The binder covers a compact patch on a peptidase from Gammaproteobacteria: one face of a helix, a loop carrying an aspartate, and the short helical turns and glycine-containing loop that follow. All structures here are computer predictions, and effects on binding are estimated from those models rather than measured.

Target: MRIRHKALRRFWMSDGSVRTGLDAAMLPRIRLVLTVLSQSDGPEGMRGNPGWGLHRLKGDLAEFWSVRITGNWRIVFRFENGEAIDVNLVDYH

Starting nanobody: QVQLQESGGGLVQPGGSLRLSCAASGSIFSFSLMGWYRQPPGKQREWVATIYRGGVELYADSVKGRFAISRDNAKNTVYLQMNDLKPEDTAVYYCNAVRGSAQSWGQGTQVTVSS

The two are predicted to dock like this:
Amino acid sequence: MRIRHKALRRFWMSDGSVRTGLDAAMLPRIRLVLTVLSQSDGPEGMRGNPGWGLHRLKGDLAEFWSVRITGNWRIVFRFENGEAIDVNLVDYH
Amino acid sequence: QVQLQESGGGLVQPGGSLRLSCAASGSIFSFSLMGWYRQPPGKQREWVATIYRGGVELYADSVKGRFAISRDNAKNTVYLQMNDLKPEDTAVYYCNAVRGSAQSWGQGTQVTVSS
Repeated sequence: MRIRHKALRRFWMSDGSVRTGLDAAMLPRIRLVLTVLSQSDGPEGMRGNPGWGLHRLKGDLAEFWSVRITGNWRIVFRFENGEAIDVNLVDYH
Repeated sequence: QVQLQESGGGLVQPGGSLRLSCAASGSIFSFSLMGWYRQPPGKQREWVATIYRGGVELYADSVKGRFAISRDNAKNTVYLQMNDLKPEDTAVYYCNAVRGSAQSWGQGTQVTVSS
């Protein structure tokens, strides 16, 4: 799994010990989503909980998929060769 | 061609237990996830539980604490232990398996909870 978002990457690479730049309320869902991403070999692996709202993005981002964290926050990602890449945390207001 | 075969459905009294099994054939590779859905009479199919290759388990709120999902990766088989069954658990239960971008579904097994 390759994470673009710096704070998200530090959180994942530290096994949750480095939390700078992330809202504490989101951390349980973030950890679960990243764990599931790391165990998935394609975007359909993220459909295991329908409440995550897995959907494909449109236009220039058509290779990307989105799952809901909380409120307007999303984790977006794509898959290349069975690996989650370009993993990012975004705020959709 | 992947085929999923459910078994273990039946008629049970409220408070009883059943164990569902679903075996996958036609694939030599482990699925990234396997899971269970159900379709109650006159309702849309709803998610029940999911288990990932790495052992992460997810449950719908309505079954959490009563149902337990497990898998045997060597047999490509997923199980659903259903305890403290209620009339609202009456449904056709479907097995689901995912690898890459592909999904496979079983034919379903009937579970009826009635006195």

Numbering runs sequentially along each chain, not by an antibody scheme. Mutations are always in the binder, and each mutant is built on, and compared with, the best design so far.

## Mutant 1: V98→T

V98, in CDR3, packs against target E44. Predicted affinity is essentially unchanged, and valine stays. Threonine makes no steady contact and binder G100 loses its hydrogen bond to target D41, though binder L58 picks up target G48.

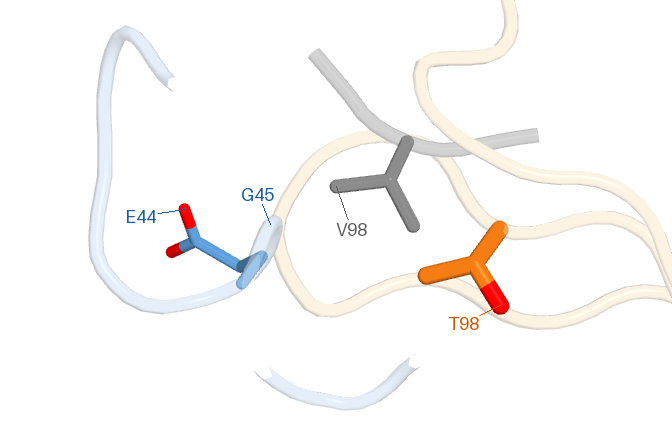
V98→T beside target E44 and G45, with the old side chain gray, the new one orange and target residues blue. Each close-up shows one of several predicted models, with close polar atoms joined by dashes; the text follows the consensus of the predictions, so the two can differ.

## Mutant 2: L33→K

L33, in CDR1, rests on target G45. The mutation is predicted to improve binding and is carried forward. Lysine keeps that contact and hydrogen-bonds to the backbone of target E44 and R47, which may outweigh the loss of binder W47's contacts with target G48 and N49.

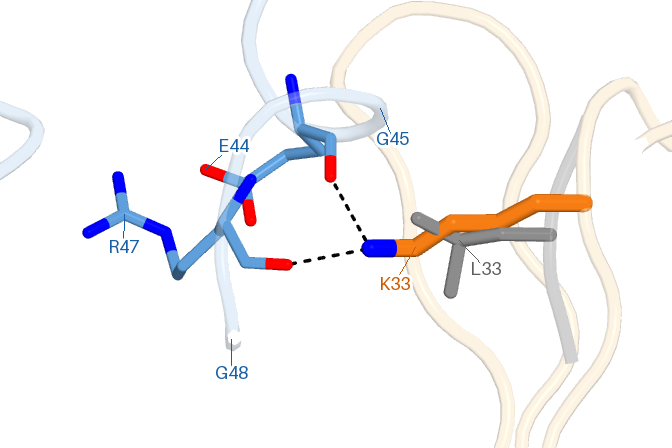
L33→K with target E44, G45, R47 and G48.

## Mutant 3: G54→F

G54, in CDR2, only grazes target Q39. This mutant ranks lower. Phenylalanine does pack on Q39, but a large hydrophobic ring may be a poor partner for that polar side chain.

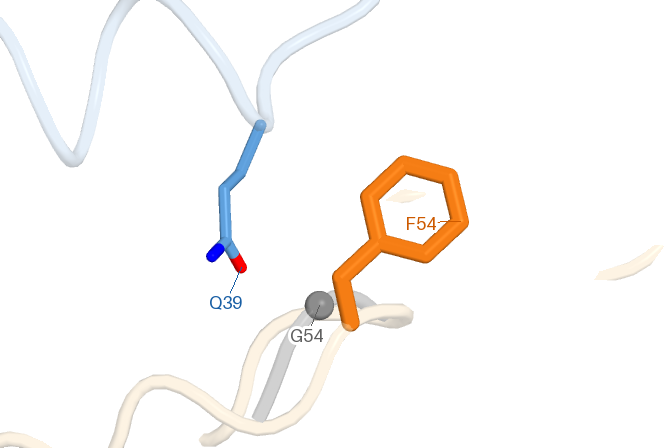
G54→F beside target Q39.

## Mutant 4: G55→H

The neighboring G55 also just brushes target Q39. Histidine is expected to reduce affinity. It makes no closer contact, so the interface offers no explanation; perhaps the CDR2 turn needs glycine's flexibility.

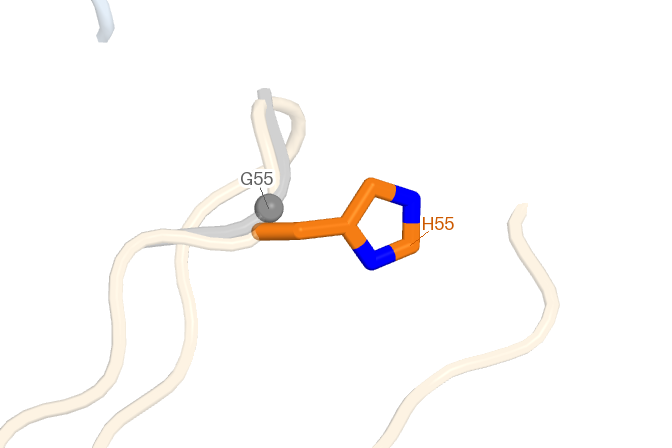
G55→H, with no target residue near enough to draw.

## Mutant 5: R53→Y + L58→R

In CDR2, R53 lies at the fringe of target D41, and L58 packs on target L32. Predicted affinity decreases sharply, and no reliable binding arrangement emerges. Putting a charge against leucine is a plausible cause, but the two mutations cannot be separated.

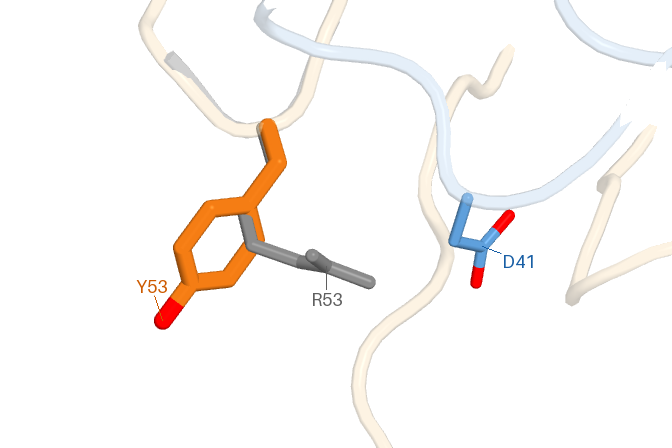
R53→Y near target D41, with the mutant laid onto the earlier pose.

## Mutant 6: S32→I + G100→Y

Both S32 in CDR1 and the backbone of G100 in CDR3 hydrogen-bond to target D41. The pair is predicted to impair binding. Y100 keeps the backbone bond and packs on D41, while I32 packs on target S40 and D41 without a hydrogen bond. The carboxylate probably prefers a polar partner.

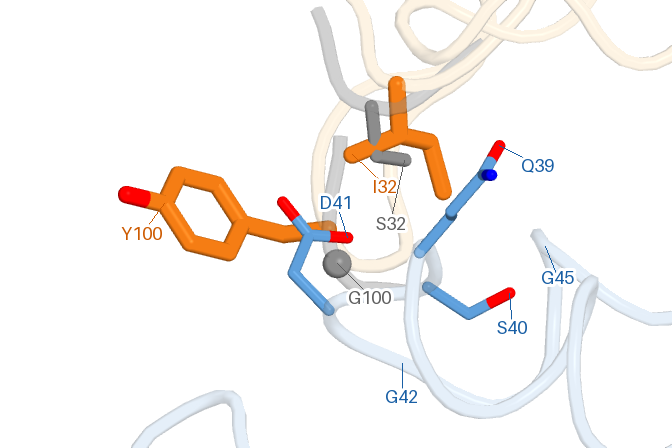
S32→I + G100→Y around target S40, D41 and G42.

## Mutant 7: S32→N + Y52→I

S32 bonds to target D41. Y52, in CDR2, packs on target V36, Q39 and G45 and hydrogen-bonds to the G45 backbone. The mutant ranks far lower. The binder shifts, bringing both new residues against target W12 and I52 against M13 too, which suggests that at least one old residue anchors the pose.

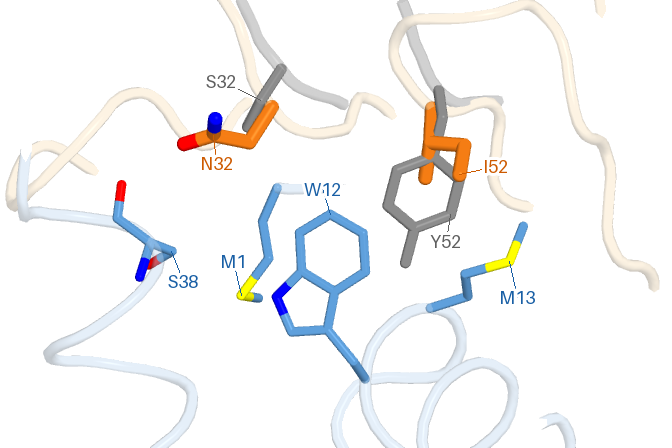
S32→N + Y52→I near target W12 and M13, with the old binder laid onto the new pose.

## Mutant 8: L58→A + S101→H

L58 leans on target L32, while S101 in CDR3 hardly reaches target E44. Together the mutations are predicted to be very harmful, leaving the binder's placement uncertain. Lost hydrophobic packing could be responsible, as could the bulkier histidine.

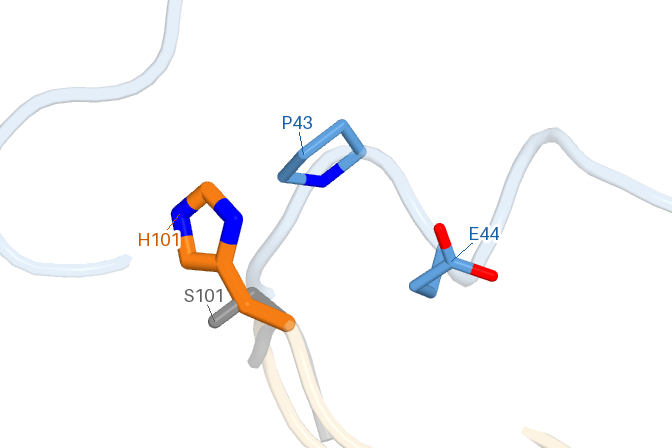
S101→H near target P43 and E44.

## Mutant 9: V56→L + R99→N

V56, in CDR2, packs on target Q39 and bonds to it through its backbone; R99, in CDR3, skims target D41. The pair is predicted to be harmless but brings no gain and is not kept. Leucine retains the bond and moves its packing to target T35 and V36, while asparagine stays peripheral.

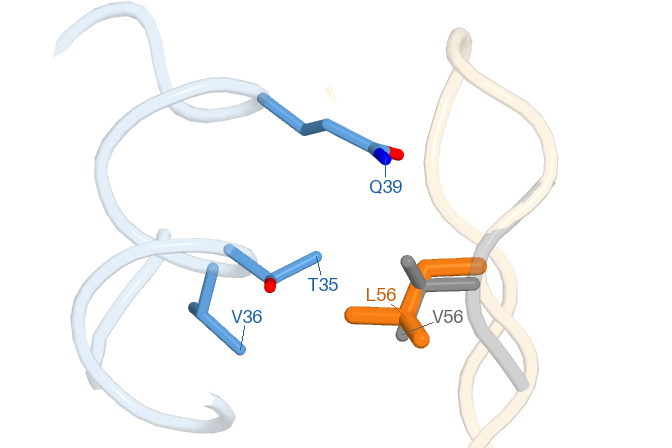
V56→L with target T35, V36 and Q39.

## Mutant 10: Y52→R + V98→Y

Y52 sits against target V36, Q39 and G45, and V98 against target E44. A large decrease in predicted affinity follows, with no convincing pose. Arginine may suit the partly hydrophobic site poorly, or tyrosine may crowd E44.

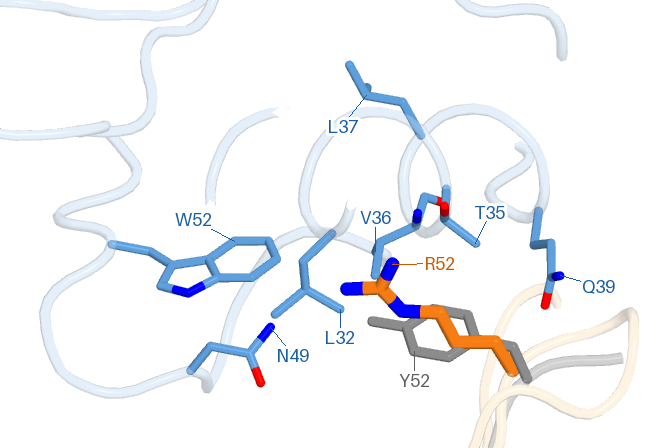
Y52→R near target V36, Q39 and N49, with the mutant laid onto the earlier pose.

## Mutant 11: V56→L + Q103→N

V56 contacts target Q39, and Q103 in CDR3 hydrogen-bonds to target E44. This combination is expected to enhance affinity and becomes the best design so far. L56 packs on target V36, and both positions keep their hydrogen bonds. Leucine gave no gain alongside R99→N, so the shorter amide may contribute, though neither mutation is tested alone.

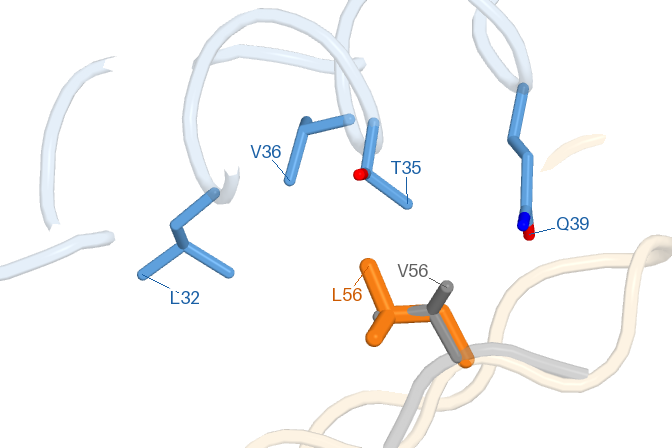
V56→L with target L32, T35, V36 and Q39.

## Mutant 12: L58→S + R99→Y

L58 now only lightly touches target L32, V36 and N49, and R99 remains at the edge of target D41. The mutant ranks much lower, and the model cannot place it reliably. Leucine may matter more than its light contacts suggest, although tyrosine could also be to blame.

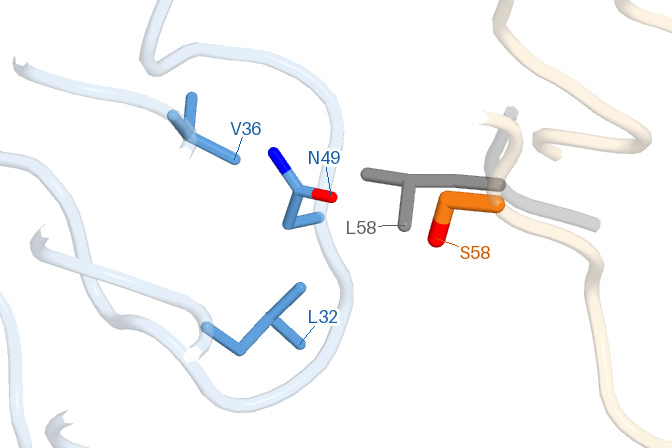
L58→S near target L32, V36 and N49.

## Mutant 13: L58→W + R99→K

The same two residues change, L58 near target L32 and R99 near target D41. These mutations are predicted to impair binding severely. Yet tryptophan packs on target L32, N49 and W52, and lysine forms a salt bridge with D41. Those contacts do not explain the loss.

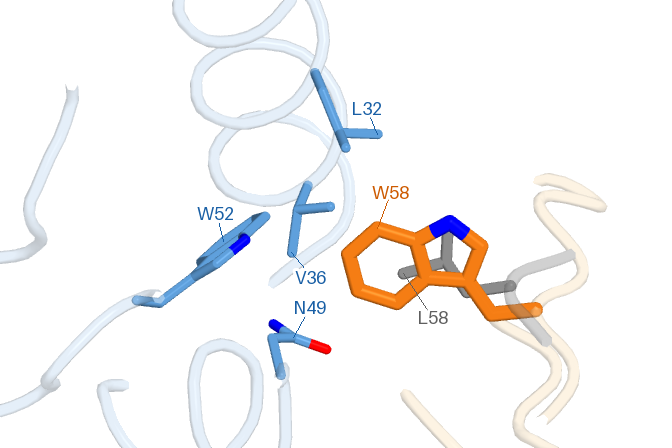
L58→W with target L32, V36, N49 and W52.

## Mutant 14: Y52→K

Y52 still spans target V36, Q39 and G45. With lysine, predicted affinity decreases steeply and no dependable pose remains. This single mutation isolates the position: a flexible, charged chain apparently cannot replace the ring's broad packing surface.

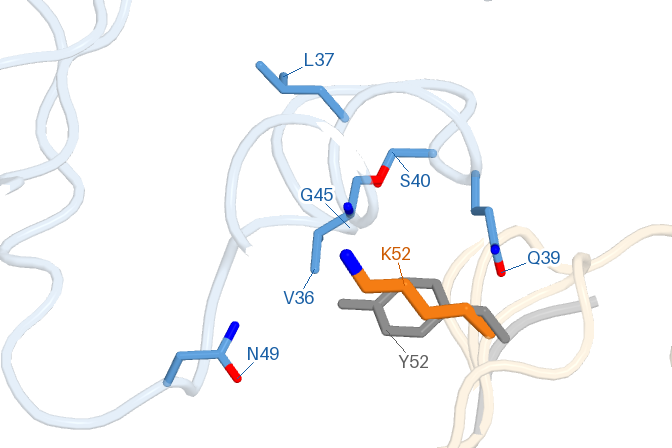
Y52→K near target V36, Q39 and G45, with the mutant laid onto the earlier pose.

## Mutant 15: K33→A + N103→S

K33 packs on target G45 and bonds to the backbone of target E44 and R47; N103 bonds to the E44 side chain. The pair is predicted to be helpful and is adopted. Alanine has no steady contact and serine scarcely reaches E44, but framework residue W47 of the binder again packs on target G48 and N49. Smaller side chains may let it settle there, making the lost bonds dispensable.

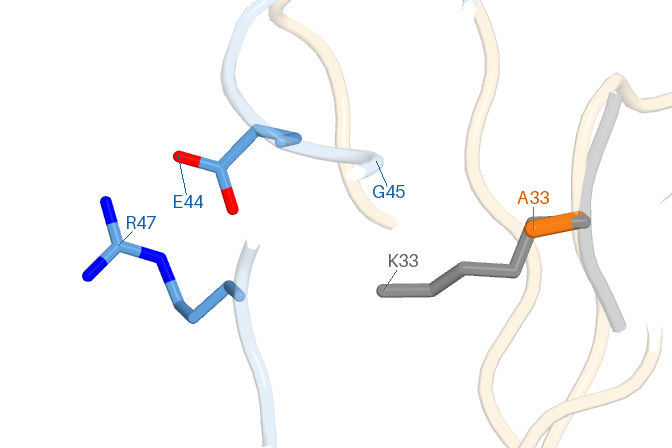
K33→A beside target E44, G45 and R47.

## Mutant 16: Y52→H + R53→K

Y52 packs on target V36, Q39 and G45, while R53 grazes target D41. This mutant ranks lower. Histidine retains only Q39, lysine hardly touches it, and binder L56 loses its bond to that residue. The smaller, more polar ring probably covers the site less well, though lysine may contribute.

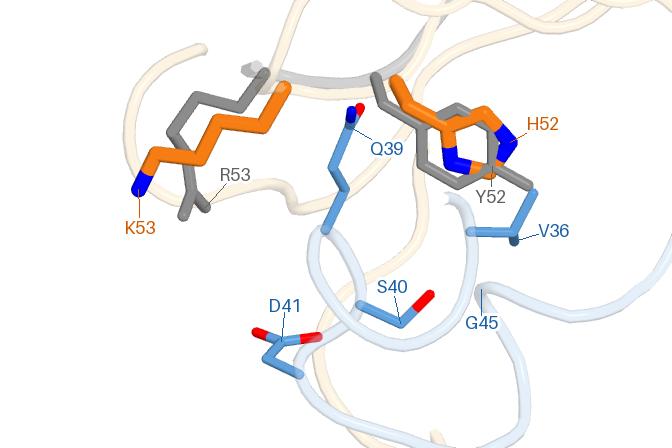
Y52→H + R53→K with target V36, Q39, D41 and G45.

## Mutant 17: V98→P + S101→A

V98 packs on target E44, which S101 only brushes. The pair is expected to reduce affinity greatly. Proline touches target E44 and G45, and alanine stays marginal, but binder Y52 loses its packing on G45 and binder L56 its bond to target Q39. A reshaped CDR3 may be disturbing CDR2's fit.

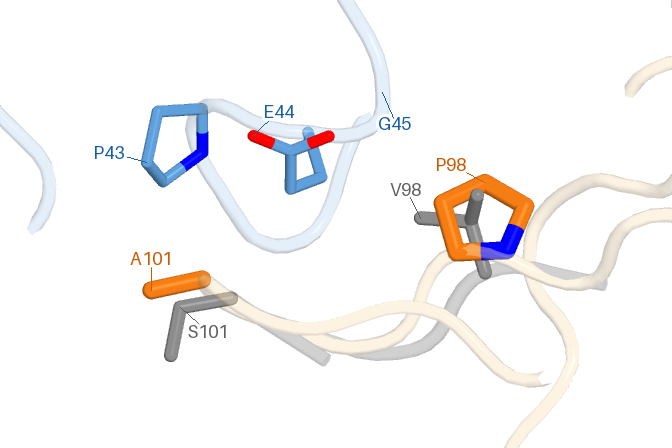
V98→P + S101→A with target P43, E44 and G45.

## Mutant 18: Y52→F + G54→Q

Besides its packing, Y52 hydrogen-bonds to target G45, and the G54 backbone now bonds to target Q39. The mutant ranks about level and is not kept. Phenylalanine preserves the packing on target V36, Q39 and G45 without the bond, while binder Q54 and L56 pack on Q39 instead of bonding to it. The ring seems to matter more than its hydroxyl.

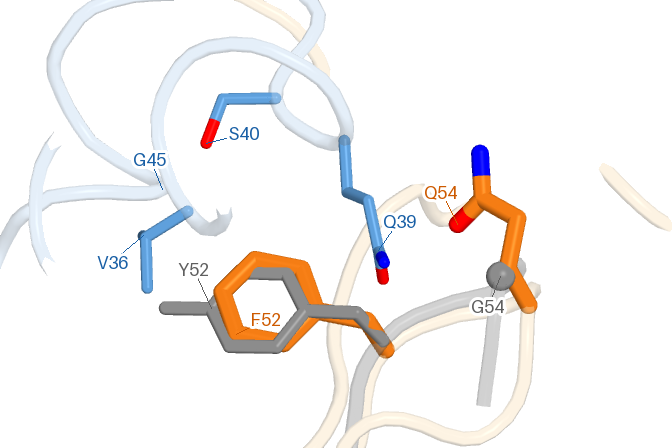
Y52→F + G54→Q with target V36, Q39, S40 and G45.

## The overall best design

Mutant 15 is the best design, differing from the start by L33→A + V56→L + Q103→S. It ranks far higher than the start, and its interface is confidently predicted.

Final sequence: QVQLQESGGGLVQPGGSLRLSCAASGSIFSFSAMGWYRQPPGKQREWVATIYRGGLELYADSVKGRFAISRDNAKNTVYLQMNDLKPEDTAVYYCNAVRGSASSWGQGTQVTVSS

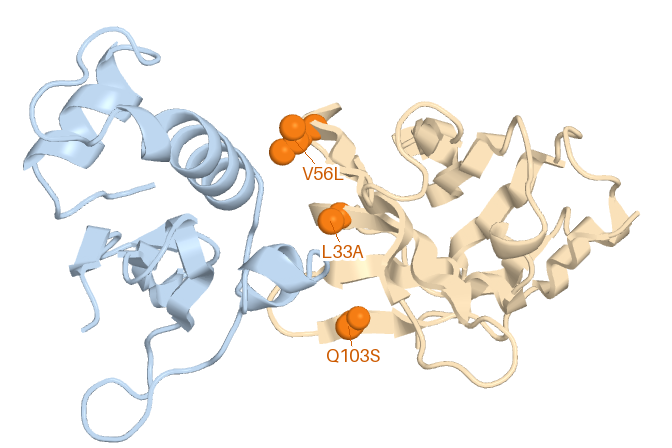
The final complex, with the target pale blue, the binder pale orange and side chains that differ from the start as orange spheres.

## What this target wants

The predictions favor a tyrosine or phenylalanine ring at binder position 52, lying across target V36, Q39 and G45. Around it, binder L56 covers target T35 and V36, and the backbones of binder G54 and L56 bond to target Q39. Target D41 takes hydrogen bonds from binder S32 and the G100 backbone. Binder V98 packs on target E44, and binder W47 on target G48 and N49, with small residues at binder positions 33 and 103 working well together.

The predictions argue against lysine at binder position 52, phenylalanine at 54 and histidine at 55. Binder L58 is best retained and proline at 98 avoided, although that evidence comes only from paired mutations. Extra contacts alone do not ensure better predicted binding.